# Reshaping a nanobody against a NUDIX hydrolase loop

A small alanine, wedged between an aspartate and a glutamate, marked this site on a NUDIX hydrolase from Actinomycetota. It sat in an acidic loop that followed a short helix, and the binder facing it was a nanobody. All structures and outcomes here were computed, and none was tested by experiment.

Target sequence: MRSPTDGWTTCGLGHRHWGLVGAAGLLVHRPGTNGVEVLLQHRVAWSHHGDTWGTPGGALHRHESAADGALREAGEELGLRAADLVLGVESVDDHGGWSYTTVLATPTGPLEAADLELDAESTGVAWVTLAAPGVPLHPGFERSLRTLRPLLGA

Starting nanobody: QVQLVESGGGLVQTGGSLRLSCAASGRTDSIRVMGWFRQAPGKEREFVSSIYLRSGKTFYANSVKGRFTISRDNAKNTVYLQMNSLKAEDTAVYYCAAAERGNGRLYLASIYDYWGQGTQVTVSS

Predicted starting complex, target first:
């Protein structure tokens, strides 16, 4: 869905980011046999950083909380519903004049990747073992793991 | 086994409308996605539209957005394609398709497990 706040913003460090007011993403996690698992989506090859795995997310609307934006994007991209999740802490990556917020969440019950109703152009979704992802990660998500791992108990 | 039967095709003038139906029968309780593809002579089959049966969430190829509407009637195990403002380039055989695992990439024919025999739509000027 297009939003009036879709667009590029230059932060206080001179870097360009997507979203005029900031962006948010949803990091759904659960315990797994080999450590914490996180729910990631695969982006198509022609997109920026294509063929990588990352969290669902996107630009915030004006007056939209990070939690609401993350849920909206996850619903649009992966078919996740607020009732499927318990929201947890937020991790803010503040760039000065623009920020990215990762909203952590856990499932309320069993949540199988195969049961999700993905956007028609989405190429995949999977539970990924954080300690050994086995797939190429989106560079932004990969950088954020230094901050996110302690919050996941990993 | 699932069987899909299309109906509603025919000859129509440019600017006209048609409504296609696809009735599913057999073991339909495992079907998560139904949709429509079309194939013109000498061309590859192309995605037209799809719908997740549980939620009703819909998707359209760019070439048909605003003109075609997919809908479902779960009580009848039937999906419909309302086609308005028809153009000559819409002439094709239209195929109904269904998938047990609707998990993205709905524009790809390869994810669909079951197919109908097709119904001809011809748009004349």
């Amino acid at each position: 869905m297009r939003s009036p706040t879709d667009g590029w913003t230059t932060c206080g460090l001179g870097h360009r980011h997507w979203g005029l007011v900031g962006a948010a993403g949803l990091l759904v996690h659960r315990p797994g046999t080999n450590g914490v698992e996180v729910l990631l989506q695969h982006r198509v090859a022609w997109s920026h950083h294509g063929d990588t795995w990352g969290t669902p997310g996107g630009a915030l609307h004006r007056h939209e909380s990070a939690a609401d934006g993350a849920l909206r994007e996850a619903g649009e991209e992966l078919g996740l519903r607020a009732a499927d999740l318990v929201l947890g802490v937020e991790s803010v990556d503040d760039h000065g004049g623009w920020s990215y917020t990762t909203v952590l969440a856990t499932p309320t019950g069993p949540l199988e990747a195969a049961d999700l109703e993905l956007d028609a152009e989405s190429t995949g979704v999977a539970w990924v073992t954080l300690a050994a992802p086995g797939v190429p990660l989106h560079p932004g998500f990969e950088r954020s793991l230094r901050t996110l791992r302690p919050l996941l108990g990993a | 086994q699932v069987q899909l039967v299309e109906s509603g095709g025919g000859l129509v003038q440019t600017g006209g409308s048609l409504r296609l139906s696809c009735a599913a029968s057999g073991r339909t309780d495992s079907i998560r996605v139904m949709g429509w593809f079309r194939q013109a002579p000498g061309k590859e089959r192309e995605f037209v539209s799809s719908i997740y049966l549980r939620s009703g969430k819909t998707f359209y190829a760019n070439s048909v957005k605003g003109r075609f509407t997919i809908s479902r009637d779960n009580a009848k195990n039937t999906v419909y394609l309302q086609m308005n403002s028809l153009k000559a380039e819409d002439t094709a055989v239209y195929y109904c398709a269904a998938a047990e695992r609707g998990n993205g990439r709905l524009y790809l024919a390869s994810i669909y497990d079951y197919w109908g025999q097709g119904t001809q739509v011809t748009v004349s000027s």

Residues are numbered sequentially along each chain, without an antibody scheme. At the start, the nanobody's CDR1 met the target's Ala114 and Asp115, CDR2 lay along Glu117 to Ala120, and CDR3 reached from Ala113 to Thr123. Each step made substitutions in the parent, the best design so far, and was judged against it.

## Step 1: T58A and Y107L

With T58A and Y107L introduced, the predicted verdict for binding was improvement. In CDR3, Tyr107 had packed against the target's Ala120 and Glu121, whereas leucine only grazed Ala120. Position 58 in CDR2 made no lasting contact either way. The contacts did not explain the gain, but both substitutions were carried forward.

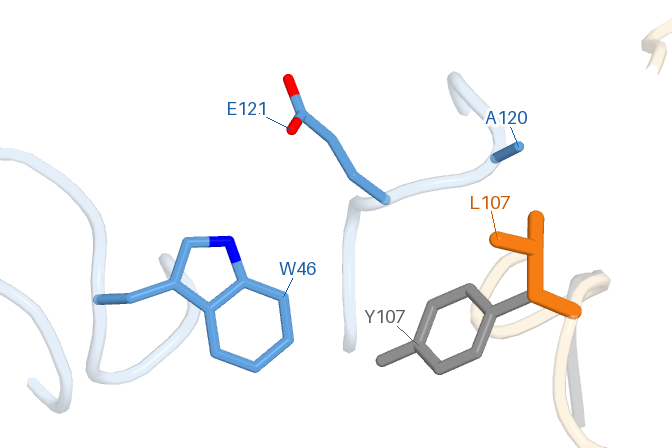
Y107L beside the target's Trp46, Ala120 and Glu121, with the old side chain gray, the new one orange and target residues blue. Each close-up shows one of several predicted models, with close polar atoms joined by dashes; a bond that most other predictions lack is treated as absent in the text.

## Step 2: F59L and R105H

In the F59L, R105H variant, predicted recognition was poorer than in the parent. Leucine at CDR2 position 59 still touched the target's Ala120 but no longer Asp119. In CDR3, Arg105 had paired its backbone with that of Ala120 and Ser122, while histidine paired with Thr123.

The binder's Gly102 and Asn103 found new backbone partners in Ala114 and Val125, but Arg32 and Asn103 lost their earlier hydrogen bonds to the target backbone. CDR3 seemed to have slipped into a less favorable register, and the parent stayed.

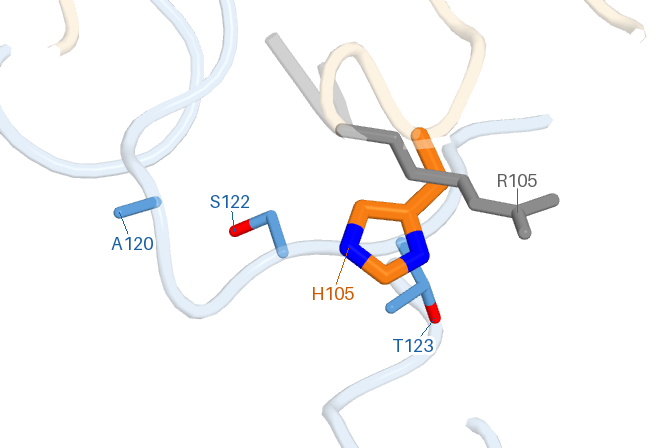
R105H with the target's Ala120, Ser122 and Thr123.

## Step 3: R32H and N103E

R32H and N103E together were predicted to weaken binding sharply, leaving no reliable pose. In the parent, CDR1's Arg32 bonded to the target's Ala114 backbone and formed a salt bridge with Asp115. Asn103 bonded to the backbone of Ala113 and Leu116 and rested on Leu118. Histidine lacks arginine's reach, and glutamate cannot donate hydrogen bonds to carbonyls, so either could have been responsible.

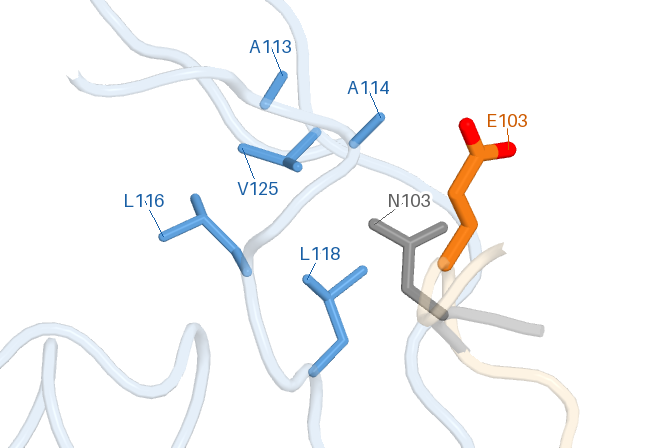
N103E with the target's Ala113, Ala114, Leu116, Leu118 and Val125.

## Step 4: G104S and R105Q

G104S and R105Q gave what was likely a far poorer binder, with no dependable placement on the target. CDR3's Gly104 had lightly brushed the target's Leu118, Asp119, Ala120 and Ser122. Serine may have disturbed that close approach and the backbone pairing next door at 105, while glutamine removed a positive charge near an acidic loop.

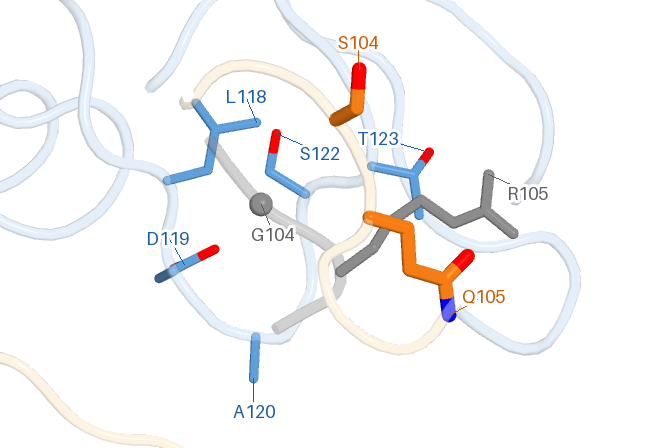
G104S and R105Q with the target's Leu118, Asp119, Ala120, Ser122 and Thr123.

## Step 5: R54Y and F59M

With R54Y and F59M, the computed verdict was severe impairment, and the pose became uncertain. CDR2's Arg54 had only skimmed the target's Glu117, while Phe59 lay against Asp119 and Ala120. The pair removed a charge and traded a rigid ring for a flexible chain, but the old contacts hardly accounted for so large a drop.

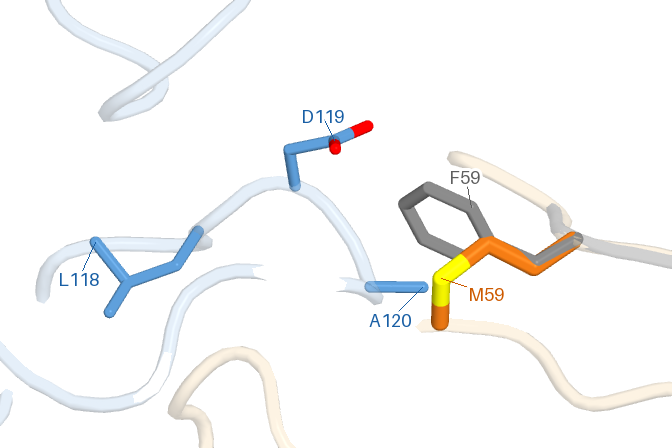
F59M, laid onto the parent's pose, with the target's Leu118, Asp119 and Ala120.

## Step 6: N103S and L106R

In the N103S, L106R variant, modelled recognition fell far below the parent's, and no convincing complex emerged. Serine was perhaps too short to reproduce Asn103's bonds to the target's Ala113 and Leu116. CDR3's Leu106 had both packed against Ala120 and paired with its backbone, a snug arrangement that a long, charged arginine may have upset.

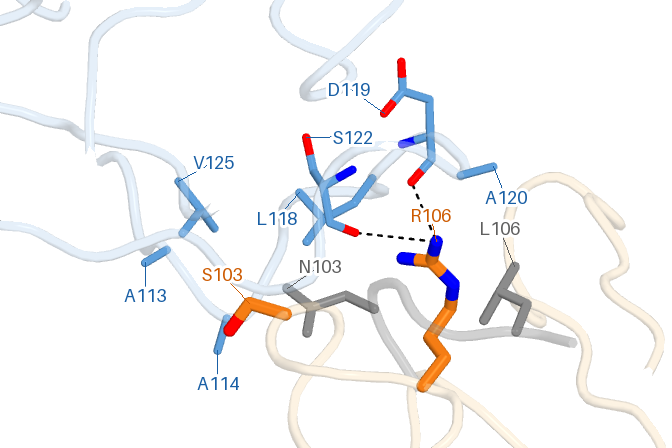
N103S and L106R with the target's Ala113, Ala114, Leu118 to Ala120, Ser122 and Val125.

## Step 7: K57N and G104K

K57N and G104K were expected to weaken binding greatly, and the variant had no trustworthy pose. CDR2's Lys57 had reached the backbone of the target's Glu76, on a separate helix, a span asparagine might not cover. Lysine at 104 suited the loop's charge in principle, but put a long side chain where glycine had none.

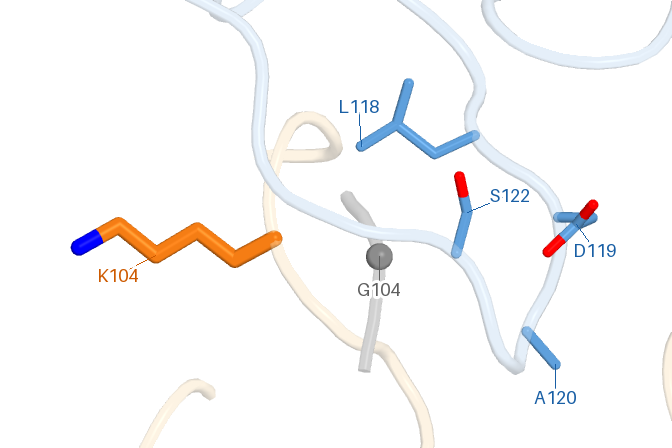
G104K with the target's Leu118, Asp119, Ala120 and Ser122.

## Step 8: Y52W and L106M

Y52W with L106M likely made a much poorer binder, again without a settled pose. CDR2's Tyr52 had lain against the target's Glu117 and Leu118 while hydrogen bonding to the Leu118 backbone. Tryptophan changes the ring's size and moves its donor, and methionine lacks the branched shape Leu106 had set against Ala120. Even these conservative changes apparently mattered when combined.

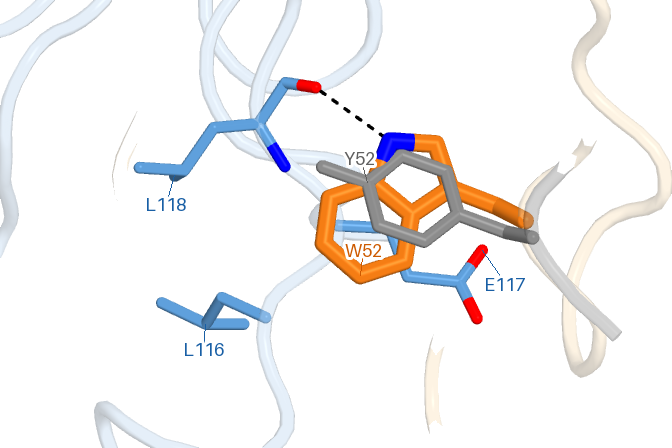
Y52W with the target's Leu116, Glu117 and Leu118.

## Step 9: R54H and N103Q

Once R54H and N103Q were introduced, the predicted verdict was improvement. Gln103 kept asparagine's bonds to the target's Ala113 and Leu116 and its contact with Leu118, and added both packing and a hydrogen bond to Ala114. His54, like arginine, scarcely met Glu117, and the binder's Arg32 lost its salt bridge to Asp115.

The longer amide plausibly fitted the end of the helix better, though its effect was not separated from histidine's. This variant became the parent.

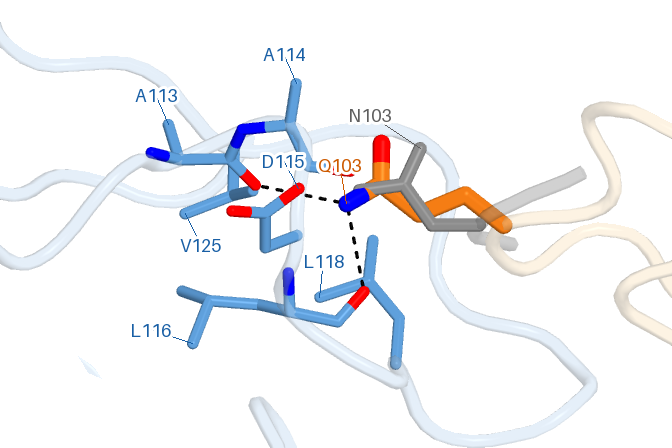
N103Q with the target's Ala113 to Leu116, Leu118 and Val125.

## Step 10: R32K and Q103A

In the R32K, Q103A variant, predicted recognition was far poorer than in the parent. Lys32 formed a salt bridge with the target's Asp115 but gave up arginine's bond to the Ala114 backbone. Ala103 lost glutamine's hydrogen bonds and only brushed Leu116, Leu118 and Gly124. Elsewhere in the binder, Arg105 gained a bond to Thr123 and Leu107 came off Glu121. Charge pairing, it seemed, could not replace the backbone bonds around the helix.

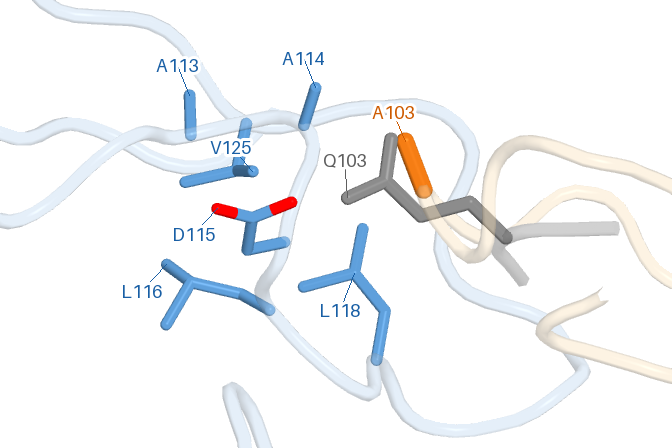
Q103A with the target's Ala113 to Leu116, Leu118 and Val125.

## Step 11: Y52K and L106V

Y52K and L106V were computed to weaken binding drastically, with no credible pose. Lysine offered a charge complementary to the target's Glu117 but removed the ring that had covered Glu117 and Leu118. Valine, shorter and branched nearer the backbone, may have fitted Ala120 less well than Leu106 had.

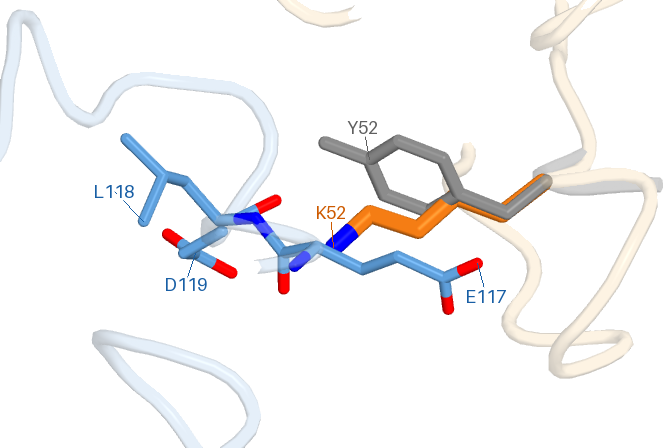
Y52K, laid onto the parent's pose, with the target's Glu117, Leu118 and Asp119.

## Step 12: F59D and S110E

F59D and S110E gave what was likely a better binder than the parent. Asp59 kept phenylalanine's packing on the target's Asp119 and Ala120 and added a hydrogen bond to the Ala120 backbone. A carboxylate can accept a bond from a backbone NH, which may have outweighed repulsion from the acidic loop.

The binder's Arg32 also gained a bond to the Leu116 backbone, and Lys57 settled against Glu117. Position 110 in CDR3 had no persistent contact before or after. Both substitutions passed into the new parent.

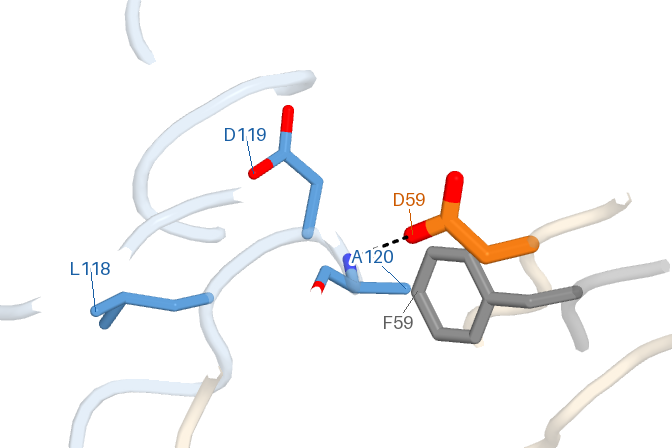
F59D with the target's Leu118, Asp119 and Ala120.

## Step 13: S55R and Q103M

With S55R and Q103M, the expected verdict was impairment. CDR2's Ser55 had hydrogen bonded to the target's Glu117. Arginine packed against Glu117 and Arg81, made backbone-mediated bonds with both and formed a salt bridge with Asp84, but brought its charge close to Arg81's. The binder's Lys57 also gained a bond to Glu117.

Met103 preserved the packing on Ala114 and Leu118 without glutamine's hydrogen bonds. That loss, or the repulsion, may have outweighed the new contacts.

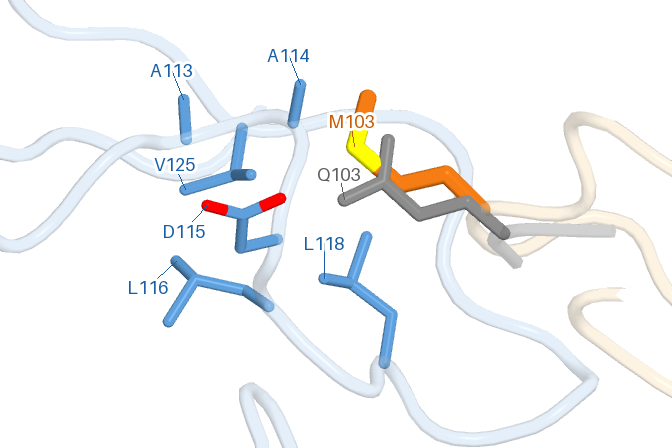
Q103M with the target's Ala113 to Leu116, Leu118 and Val125.

## Step 14: H54R and D59F

In the H54R, D59F variant, which restored both starting residues, modelled recognition was poorer than in the parent. Position 54 remained marginal to the target's Glu117. Phe59 packed as before but lacked the bond to Ala120, and the Arg32 and Lys57 contacts gained in step 12 disappeared. Since the binder still carried Glu110, this pointed toward Asp59 as their source, although position 54 had changed too.

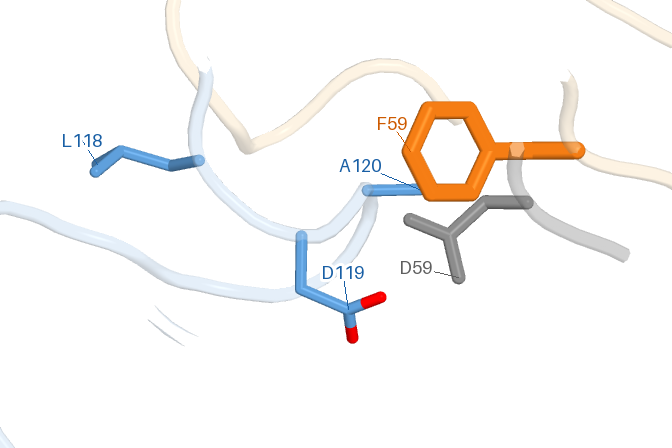
D59F with the target's Leu118, Asp119 and Ala120.

## Step 15: R32I and Y52M

R32I and Y52M were predicted to weaken binding heavily, and the placement became unreliable. In the parent, Arg32 bonded to the target backbone at Ala114, Asp115 and Leu116, and Tyr52 continued the run at Leu118. Neither new side chain can donate a hydrogen bond, which probably left this stretch without its partners.

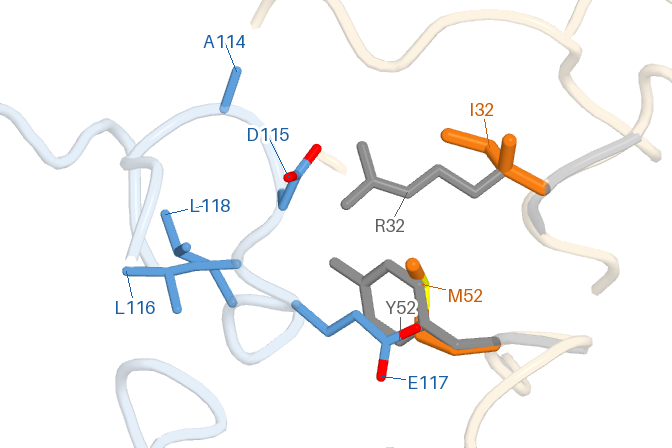
R32I and Y52M, laid onto the parent's pose, with the target's Ala114 to Leu118.

## Step 16: D59R and G104V

D59R with G104V likely made a far poorer binder, with no well-defined pose. Arginine matched the loop's overall charge but could not act as an acceptor for the target's Ala120 backbone, as Asp59 presumably had. Valine added branched bulk where Gly104 had passed close to the loop.

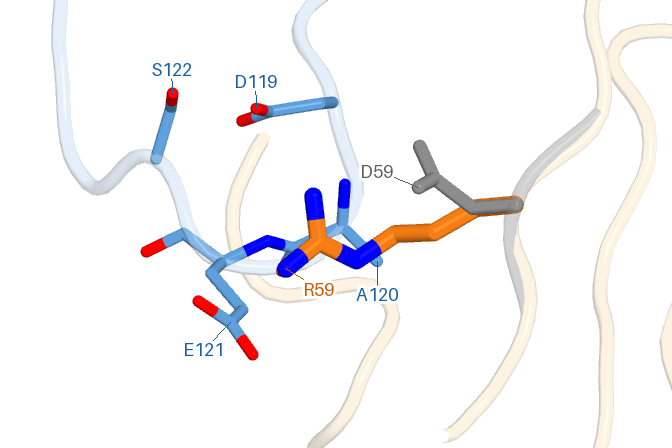
D59R, laid onto the parent's pose, with the target's Asp119 to Ser122.

## Step 17: Y52W and G104F

With Y52W and G104F, the predicted verdict was severe impairment. Trp52 kept the bond to the target's Leu118 backbone and the packing on Glu117, but stopped packing on Leu118. Phe104 lay against Thr123 and Gly124, away from glycine's former neighbors. The binder also lost Arg32's bond to Leu116, Gln103's bond to Ala114 and Lys57's contact with Glu117, suggesting that the added bulk had shifted the interface.

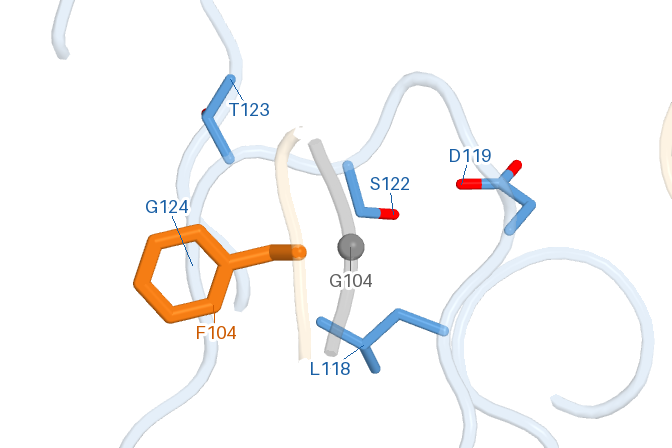
G104F with the target's Leu118, Asp119 and Ser122 to Gly124.

## The resulting design

The best design came from step 12 and carried R54H, T58A, F59D, N103Q, Y107L and S110E. It was predicted to bind far better than the starting nanobody, though its modelled interface was only moderately confident.

Final nanobody: QVQLVESGGGLVQTGGSLRLSCAASGRTDSIRVMGWFRQAPGKEREFVSSIYLHSGKADYANSVKGRFTISRDNAKNTVYLQMNSLKAEDTAVYYCAAAERGQGRLLLAEIYDYWGQGTQVTVSS

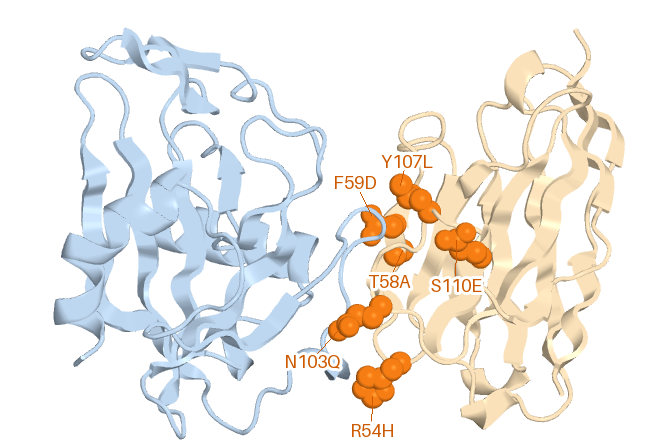
The whole final complex, with the target pale blue, the binder pale orange and side chains that differ from the start as orange spheres.

## What this target wants

The predictions favored hydrogen bonds to the target's backbone from Ala113 to Ser122. Because substitutions came in pairs, each positional preference was an inference. At the helix end, the binder did best with arginine at 32 and an amide at 103, preferably glutamine. Tyr52 supplied both a ring and a hydrogen bond at Leu118, with Ser55 bonding to Glu117 and Lys57 reaching Glu76.

Around the target's Ala120, the favored arrangement was a small acceptor at binder position 59, backbone pairing from Arg105 and Leu106, and nonpolar packing from Leu106, Leu107 and framework Phe47. Positions 54, 58 and 110 made little or no direct contact.

The predictions argued against any side chain at 104, where every replacement of glycine belonged to a much poorer variant, and against stripping hydrogen bond donors from 32, 52 or 103. They also discouraged adding positive charge simply because the loop was acidic: a side chain that fitted the exposed backbone appeared to matter more.